# Shaping a nanobody against a Hafnia terminase domain protein

The target was a protein from Hafnia that contains a terminase large subunit domain. The nanobody's site lay mainly across two helical stretches and their neighbouring loops, a surface mixing charged, small and hydrophobic side chains.

Target sequence: MTQTAQNKKYAAELDQLLPHFFPHQLNWHKAKKHKTRHITASRQIGCDYYFAFEALQNAIATGEDQIFLGGTIAQAQIASPYIFGFVYKAQLEGLLEGFNITRHHPQHLVLPNGAKISFLSPKCRLSSFHGNVYVPNYAWSDNPRNMIAAASSLSMYKGNSRTFYTSVSDQKGAYEAYQRILAHRDVWTDKVDLYQAQNGDSGMLSALSIEEIKHSFTPDQFNMLMMCQWPQESAE

Starting nanobody: EVQLVESGGGQVETGGSLRLSCQASGSIFSLDIMAWFRQRPGKEREFVATILIEDGSTTYGSSVKGRFTISRDNAKSTVYLQMNSLKPEDTAVYYCYANVFLEESWGQGTQVTVSS

Predicted starting complex, target first:
């Protein structure tokens, strides 16, 4: 079997894991074709888990490099154990036979087809990196505008994409960055609060009680972190 | 929309060098990224090099890394593309690019021709 045929087989096999995802995650999966995506999301609804899967599947299917760009390298690296978890889960089901991730450096993984999945921050030397970019929690970085600029510079090839996903933040510059991304003429957007995420048909979205979560936060914190409400908008 | 004016294109022999310039309207500090793209004959426009305005960090396309260098002069609101060790396959129209919060602006392009 050629490497190209093997990569197509592996990519198709990962589709068999799709039934394990919640409706809001499957909606994001259907939106993969868009060059620029922005998701405003409640915390604890599986953004990092889902986008780790998507990056793995895209790397396998296309051979294109994938980049998780975090405010810190540690934030970007949150996706790494999920990626290994998906490979392990698939192999327990008899899928991805012979698939092996090679780790040449703590900041990146190399797939059998040569694709790299990298974990970067804007403070890294970016000169040799390009690919499809995932930007977790940009609204919580010290410089949200610079996160957007770095993501853009890393995704300059025509076929490369960039996906911004974040819980709402009161950090300086976060609301402006949010407004400017949403004003982009070609951005695909979604907003998923805690209730919308729990209303999935799986019955397995979360073991956490919403009431238990509400009691862990002030009303203002709950509205921001779990209900996707920007403080600047609630002042009305 | 930022206005971009390229210069420095022309004809050069294989192994030669050229330096392209792109001047942006207004302050360079109002921008997030400046970059160079190129369109080779019969091909789609492709990424060449970027520079982030915030900290000057750069990114290069794989076909030009090690041969091309992007740099800037903030006082002149200008970025440069130093092209060394030029090859016939570098023949293209080179476009200056800028963006602010993902909104793109393009120059008119300048022709670079590398003869055998």
């Amino acid at each position: 079997m050629t490497q190209t045929a093997q990569n197509k087989k592996y990519a198709a096999e990962l589709d068999q894991l799709l039934p394990h995802f919640f409706p809001h995650q499957l909606n994001w999966h259907k939106a993969k074709k868009h060059k620029t995506r922005h998701i405003t999301a409640s915390r604890q609804i599986g953004c990092d888990y889902y986008f780790a899967f998507e990056a793995l599947q895209n790397a396998i299917a296309t051979g294109e490099d994938q980049i998780f760009l975090g405010g810190t390298i540690a934030q970007a690296q949150i996706a790494s154990p999920y990626i290994f978890g998906f490979v392990y889960k698939a192999q327990l089901e008899g899928l991805l036979e012979g698939f092996n991730i090679t780790r040449h450096h703590p900041q990146h993984l190399v797939l059998p087809n040569g694709a790299k999945i990298s974990f970067l921050s804007p403070k890294c030397r970016l000169s040799s990196f390009h690919g499809n970019v995932y930007v977790p929690n940009y609204a919580w970085s010290d410089n949200p505008r610079n996160m957007i600029a770095a993501a853009s510079s890393l995704s300059m090839y025509k076929g490369n994409s960039r996906t911004f996903y974040t819980s709402v933040s009161d950090q300086k510059g976060a609301y402006e960055a949010y407004q400017r991304i949403l004003a982009h003429r070609d951005v695909w957007t979604d907003k998923v609060d805690l209730y919308q995420a729990q209303n999935g048909d799986s019955g397995m979205l979360s073991a956490l009680s919403i009431e238990e979560i509400k009691h862990s936060f002030t009303p203002d914190q709950f509205n921001m972190l779990m209900m996707c409400q920007w403080p600047q908008e609630s002042a009305e | 929309e930022v206005q971009l004016v390229e210069s420095g294109g022309g004809q050069v022999e294989t192994g030669g060098s050229l330096r392209l310039s792109c001047q942006a309207s207004g302050s360079i500090f109002s921008l997030d990224i400046m970059a160079w793209f190129r369109q080779r004959p019969g091909k789609e426009r492709e990424f060449v090099a970027t520079i982030l305005i915030e900290d000057g960090s750069t990114t290069y396309g794989s076909s030009v890394k090690g041969r091309f260098t992007i740099s800037r002069d903030n006082a002149k609101s200008t970025v440069y593309l130093q092209m060394n060790s030029l090859k016939p396959e570098d023949t293209a129209v080179y476009y200056c690019y800028a963006n602010v919060f993902l909104e793109e602006s393009w120059g008119q392009g300048t022709q670079v021709t590398v003869s055998s």

All structures and binding outcomes here were predicted by computer, and none was measured in an experiment. Residues are numbered sequentially along each chain, without an antibody numbering scheme.

The starting nanobody used its three variable loops, CDR1, CDR2 and CDR3, along with part of its framework. In each round, a script made one or more substitutions in the reference, meaning the best design so far.

## CDR3 and the contacts at target Met156 and Arg145

Round 1 made V100Y in CDR3, and the variant was far less likely to bind, by the model. Binder Val100 had only grazed target Arg145 and Arg180, and with tyrosine the nanobody could not be placed reliably. The larger ring may have lacked room near the arginines. The starting design remained the reference.

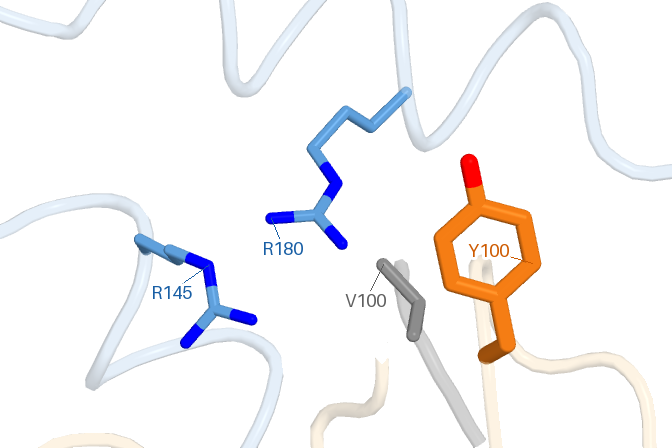
V100Y is shown near target Arg145 and Arg180, with the old side chain gray, the new one orange and target residues blue. Throughout, dashed lines are the polar contacts of just the one model drawn; the text counts only contacts that most of the models share.

In round 2, T50E in CDR2 was predicted to destabilize the complex severely and was dropped. Binder Thr50 had rested against target Met156, whereas the variant had no dependable binding position. Burying a carboxylate beside a methionine means giving up water with little in return, a plausible cause.

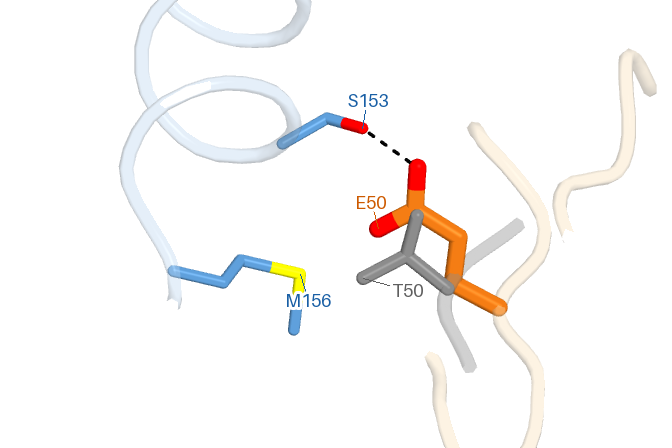
T50E is shown with target Ser153 and Met156.

Round 3 combined T50S with E103H in CDR3, a pair expected to hurt greatly. Serine removed a methyl group from the residue touching target Met156, while histidine replaced a glutamate that had brushed target Ala183, His184 and Arg185. No trustworthy complex emerged, and the blame could not be divided. Neither substitution was kept.

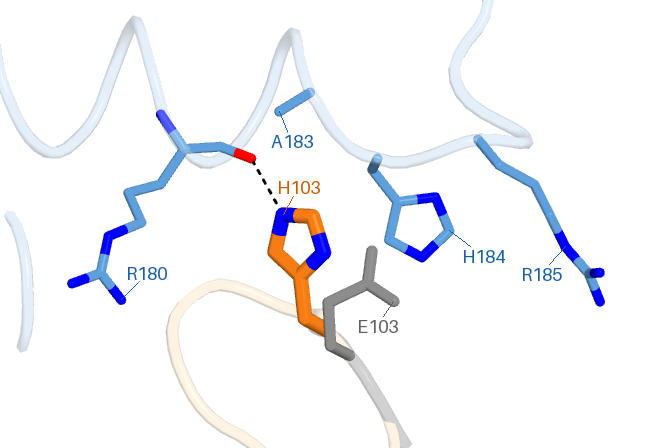
E103H is shown near target Arg180, Ala183, His184 and Arg185.

Round 4 paired S30P in CDR1 with L102Y in CDR3, and predicted binding fell sharply. Binder Ser30 had made a backbone hydrogen bond with target Arg145. Binder Leu102 had lain against target Ile148 and His184, with a backbone hydrogen bond to the latter. Proline restricts the backbone and tyrosine needs extra room, so either could have interfered, but the variant's placement was too uncertain to tell. Both were discarded.

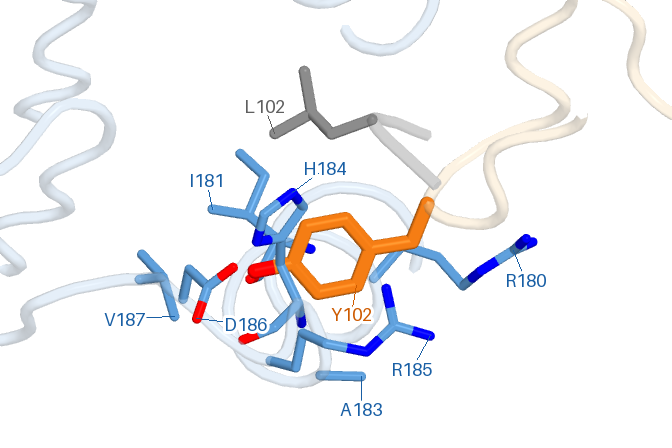
L102Y, laid onto the earlier design's pose, is shown near target Arg180, Ile181, Ala183 and His184.

## The Leu126 loop and the Arg145 edge of the target

Round 5 introduced T59V in CDR2, which made the nanobody far more likely to bind, by the model. Binder Thr59 had touched target Ser127, whereas valine settled against target Leu126 and Ser153. Binder Leu52 meanwhile lost contact with target Ser153. Valine keeps threonine's branched shape but exchanges its hydroxyl for a methyl, which probably suited the neighbouring leucine. This variant became the reference.

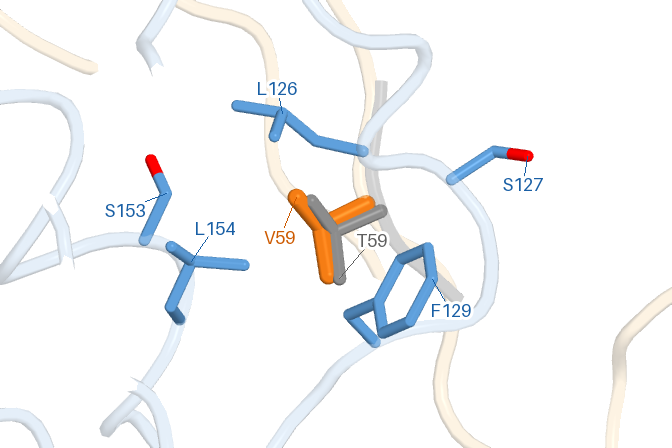
T59V is shown among target Leu126, Ser127, Phe129, Ser153 and Leu154.

In round 6, V100Q in CDR3 was expected to hurt badly and was not retained. Like valine, glutamine only skimmed target Arg145 and Arg180. Binder Tyr60 and Leu102 even gained contact with target Ser127 and His184, respectively, so the contacts did not explain the result. Since tyrosine had also fared poorly, a compact valine may have helped maintain the loop's shape.

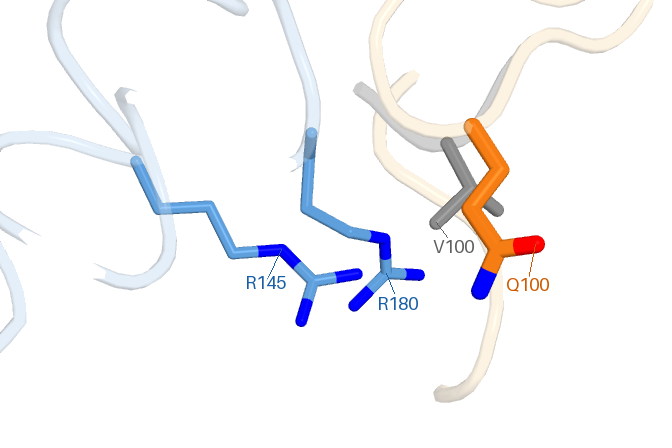
V100Q is shown beside target Arg145 and Arg180.

Round 7 tried V59A, which was predicted to destabilize the complex greatly. Alanine lacks the branches with which binder Val59 had reached target Leu126 and Ser153, and the model found no reliable arrangement for the variant. Being nonpolar was apparently insufficient without enough bulk to fill the space. Valine stayed.

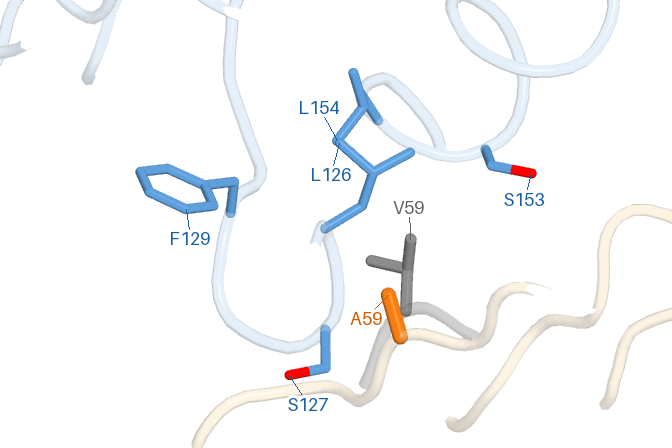
V59A, laid onto the earlier design's pose, is shown with target Leu126, Ser127, Phe129, Ser153 and Leu154.

With S30L in round 8, binding became far less likely, by the model. Binder Ser30 had formed a backbone hydrogen bond with target Arg145, but the variant's contacts could not be assigned with confidence. Leucine retains the same backbone groups, so the cause may have been its bulk or a change in the shape of CDR1. Serine was kept.

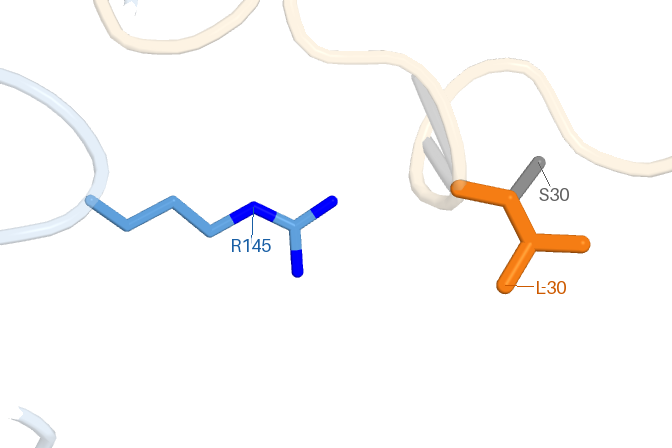
S30L, laid onto the earlier design's pose, is shown beside target Arg145.

Round 9 tested V59F, and it was expected to hurt. Phenylalanine kept the contacts with target Leu126 and Ser153 and added Ser127, while binder Leu102 reached target Phe164. However, binder Thr58 and Tyr60 lost their backbone-to-backbone hydrogen bonds with target Ser127, and binder Glu44 no longer pressed against target Lys158. The ring probably pushed the paired backbones out of alignment. Valine, intermediate in size between alanine and phenylalanine, remained in the reference.

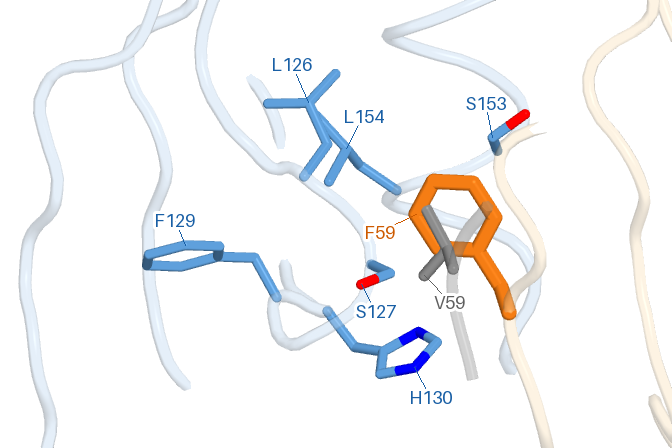
V59F is shown among target Leu126, Ser127, Phe129, His130, Ser153 and Leu154.

## Around the target helix from Arg145 to Leu154

Round 10 brought together L52I in CDR2 and F101Y in CDR3, and the pair was predicted to stabilize the complex. Binder Leu52 had touched target Ala150, whereas isoleucine also reached Ala149 and Ser153. Tyrosine kept phenylalanine's contacts with target Arg145, Ile148, Glu176, Ala177 and Arg180.

Elsewhere, binder Leu102 gained packing against target Phe164, Ile181 and His184. Binder Asp32 lost contact with target Ala149, as did binder Ile33 with target Ser152 and Ser153. Isoleucine branches closer to the backbone and may have fitted the small helix residues better, while tyrosine's hydroxyl may have suited its charged surroundings. Neither was tested alone, and both entered the new reference.

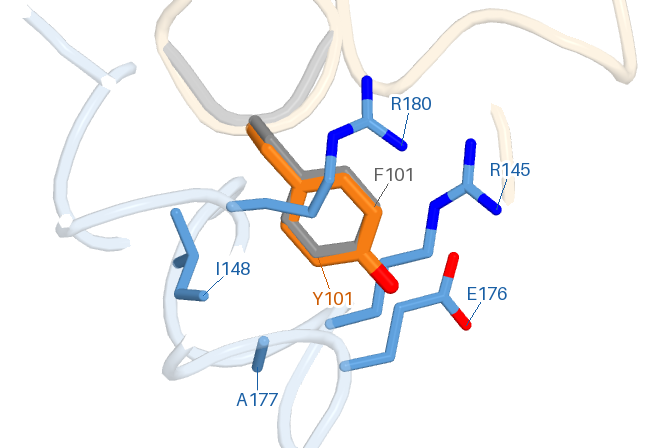
F101Y is shown with target Arg145, Ile148, Glu176, Ala177 and Arg180.

In round 11, S57I in CDR2 left the nanobody less likely to bind, by the model. Binder Ser57 had made only glancing contact with target Pro122. Isoleucine leaned on target Leu126, but binder Leu102 lost its contact with target Ile181. The added hydrophobic contact may have shifted the nanobody at the expense of CDR3. The reference did not change.

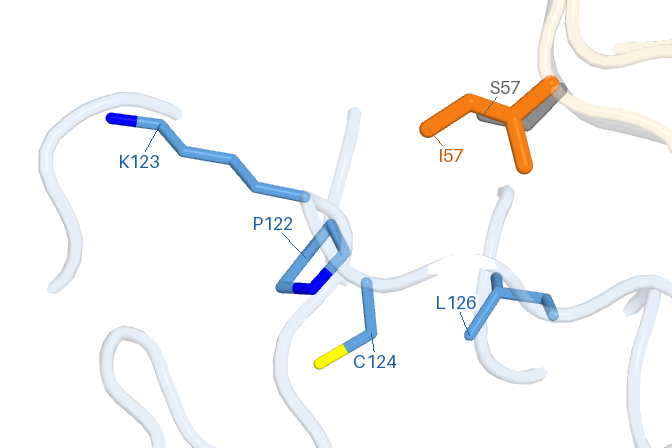
S57I is shown near target Pro122, Lys123, Cys124 and Leu126.

Round 12 combined I52L with N99L in CDR3, and the model predicted a large loss of stability for the complex. The restored Leu52 touched target Ala149 and Ala150 but not Ser153. Binder Asn99 had hydrogen-bonded to target Ser152, which Leu99 scarcely reached. Binder Ile33 regained target Ser152 and Ser153, and binder Thr50 met target Met156, while binder Leu102 lost target Phe164. Depriving the target serine of a polar partner was a plausible cost, although the paired substitutions prevented a firm assignment. Neither was carried forward.

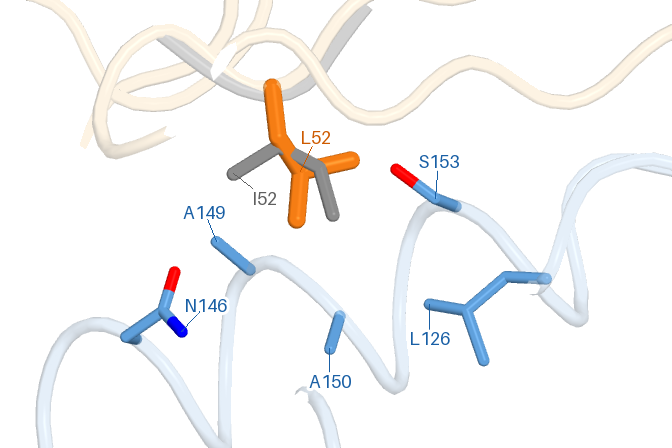
I52L is shown with target Leu126, Asn146, Ala149, Ala150 and Ser153.

D32N in CDR1, the substitution of round 13, was expected to hurt severely. Binder Asp32 had lain against target Arg145 and formed a salt bridge with it, and the variant had no well-defined place on the target. Asparagine is nearly the same size as aspartate but neutral, which pointed to the charge as the important feature. Aspartate was retained.

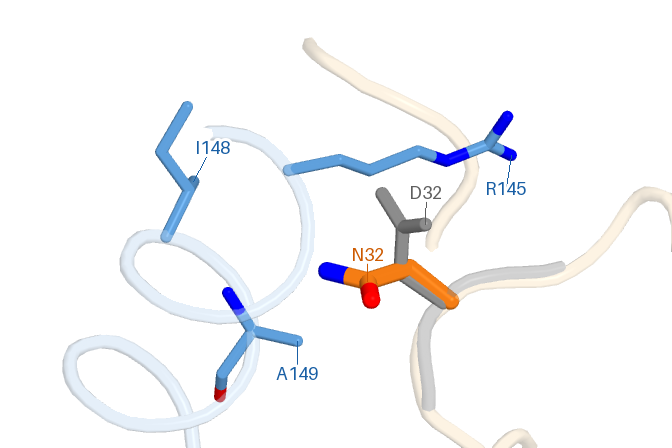
D32N, laid onto the earlier design's pose, is shown near target Arg145, Ile148 and Ala149.

Round 14 made N99E in CDR3, which was expected to help. Glutamate preserved the hydrogen bond to target Ser152, while binder Leu102 lost contact with target Phe164, so the contacts alone did not account for the gain. A carboxylate may have accepted a stronger hydrogen bond than the amide had. That reading also fitted the poor showing of the variant containing Leu99, whose side chain could accept none. The Glu99 design became the reference.

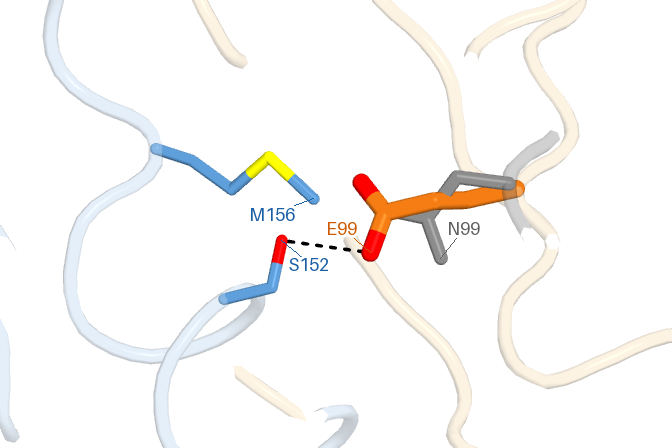
N99E is shown beside target Ser152 and Met156.

## CDR3 and the target stretch from Glu176 to His184

Round 15 paired I33L in CDR1 with Y101W in CDR3, and predicted binding was essentially unchanged. Leucine touched target Ala149 and Met156 as isoleucine had, and tryptophan kept tyrosine's contacts with target Arg145, Ile148, Glu176, Ala177 and Arg180. Both positions seemed to tolerate a related side chain, though opposing effects could have cancelled. The reference stood.

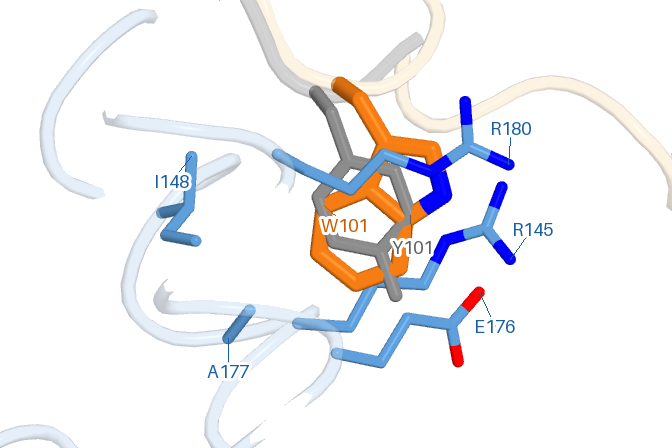
Y101W is shown among target Arg145, Ile148, Glu176, Ala177 and Arg180.

In round 16, L102P left the nanobody about as likely to bind, by the model. Binder Leu102 had contacted target Ile148, Ile181 and His184, whereas proline met Arg180, Ala183 and His184 and lost the backbone hydrogen bond to that histidine. Binder Tyr101 exchanged target Arg145, Glu176 and Ala177 for Ile181 and His184. The loop appeared to compensate by rearranging, and the substitution was not adopted.

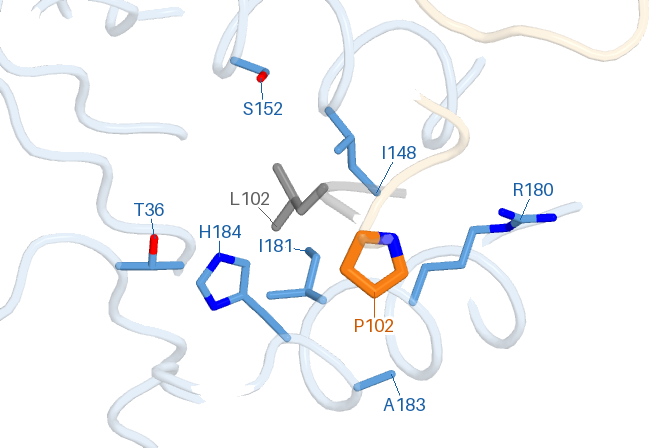
L102P is shown near target Ile148, Arg180, Ile181, Ala183 and His184.

Round 17 combined Y101F with E103D, a pair expected neither to help nor to hurt appreciably. Phenylalanine kept the same target neighbours as tyrosine. The shorter Asp103 hardly reached target His184, on which binder Glu103 had rested, and binder Leu102 lost its backbone hydrogen bond there. This suggested that neither that bond nor the tyrosine hydroxyl was essential. The reference was left as it was.

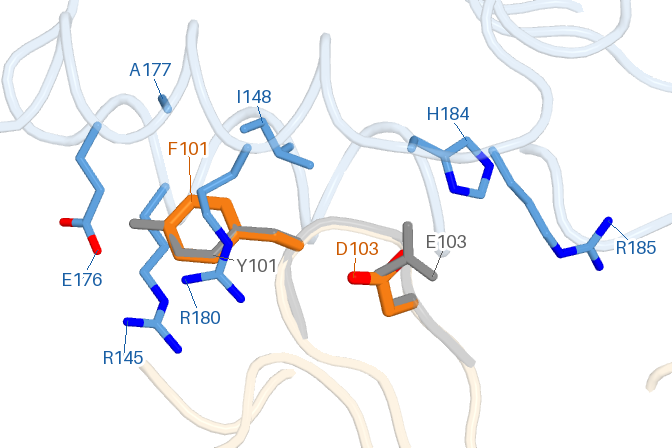
Y101F and E103D are shown with target Arg145, Ile148, Glu176, Ala177, Arg180, His184 and Arg185.

## The whole interface

The best design overall came from round 14 and carried L52I, T59V, N99E and F101Y. It was far more likely to bind than the starting nanobody, by the model, and its interface was predicted with confidence.

Final nanobody: EVQLVESGGGQVETGGSLRLSCQASGSIFSLDIMAWFRQRPGKEREFVATIIIEDGSTVYGSSVKGRFTISRDNAKSTVYLQMNSLKPEDTAVYYCYAEVYLEESWGQGTQVTVSS

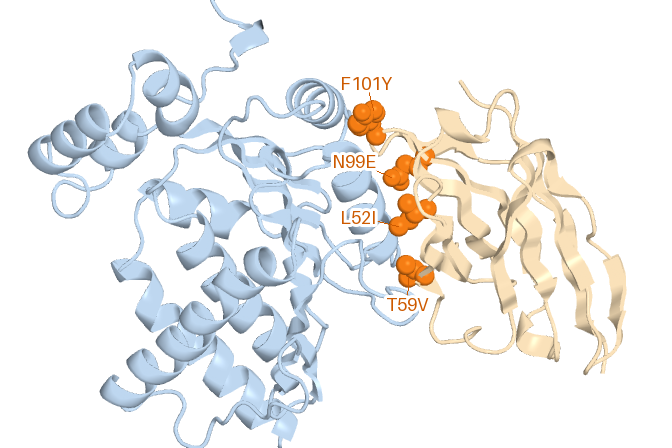
The final complex is shown with the target pale blue, the binder pale orange and the side chains that differ from the start as orange spheres.

At the target's Leu126 loop, the predictions favored a compact, branched, nonpolar side chain at binder position 59. Valine outperformed threonine, alanine and phenylalanine, and allowed binder Thr58 and Tyr60 to pair with the backbone of target Ser127. Along the adjacent helix, they favored acidic binder residues: Asp32 for a salt bridge with target Arg145, and Glu99 for a hydrogen bond with target Ser152. Binder Ile52 covered the small residues of that helix, though its predicted benefit was seen only together with Tyr101.

In CDR3, an aromatic ring at position 101 spanned both target helices, with no clear preference among the rings tried, and positions 102 and 103 allowed some variation. Binder Ile33, Phe37, Phe47 and Tyr97 gave target Met156 hydrophobic surroundings, and binder Glu44 formed a salt bridge with target Lys158. Of these binder residues, only Ile33 was varied.

The predictions argued against neutralizing binder Asp32, placing an acid at position 50, introducing larger hydrophobic residues at Ser30 or Ser57, enlarging Val100 and, less certainly, removing the polar group at position 99. Overall, they favored close matches of size and polarity over added bulk.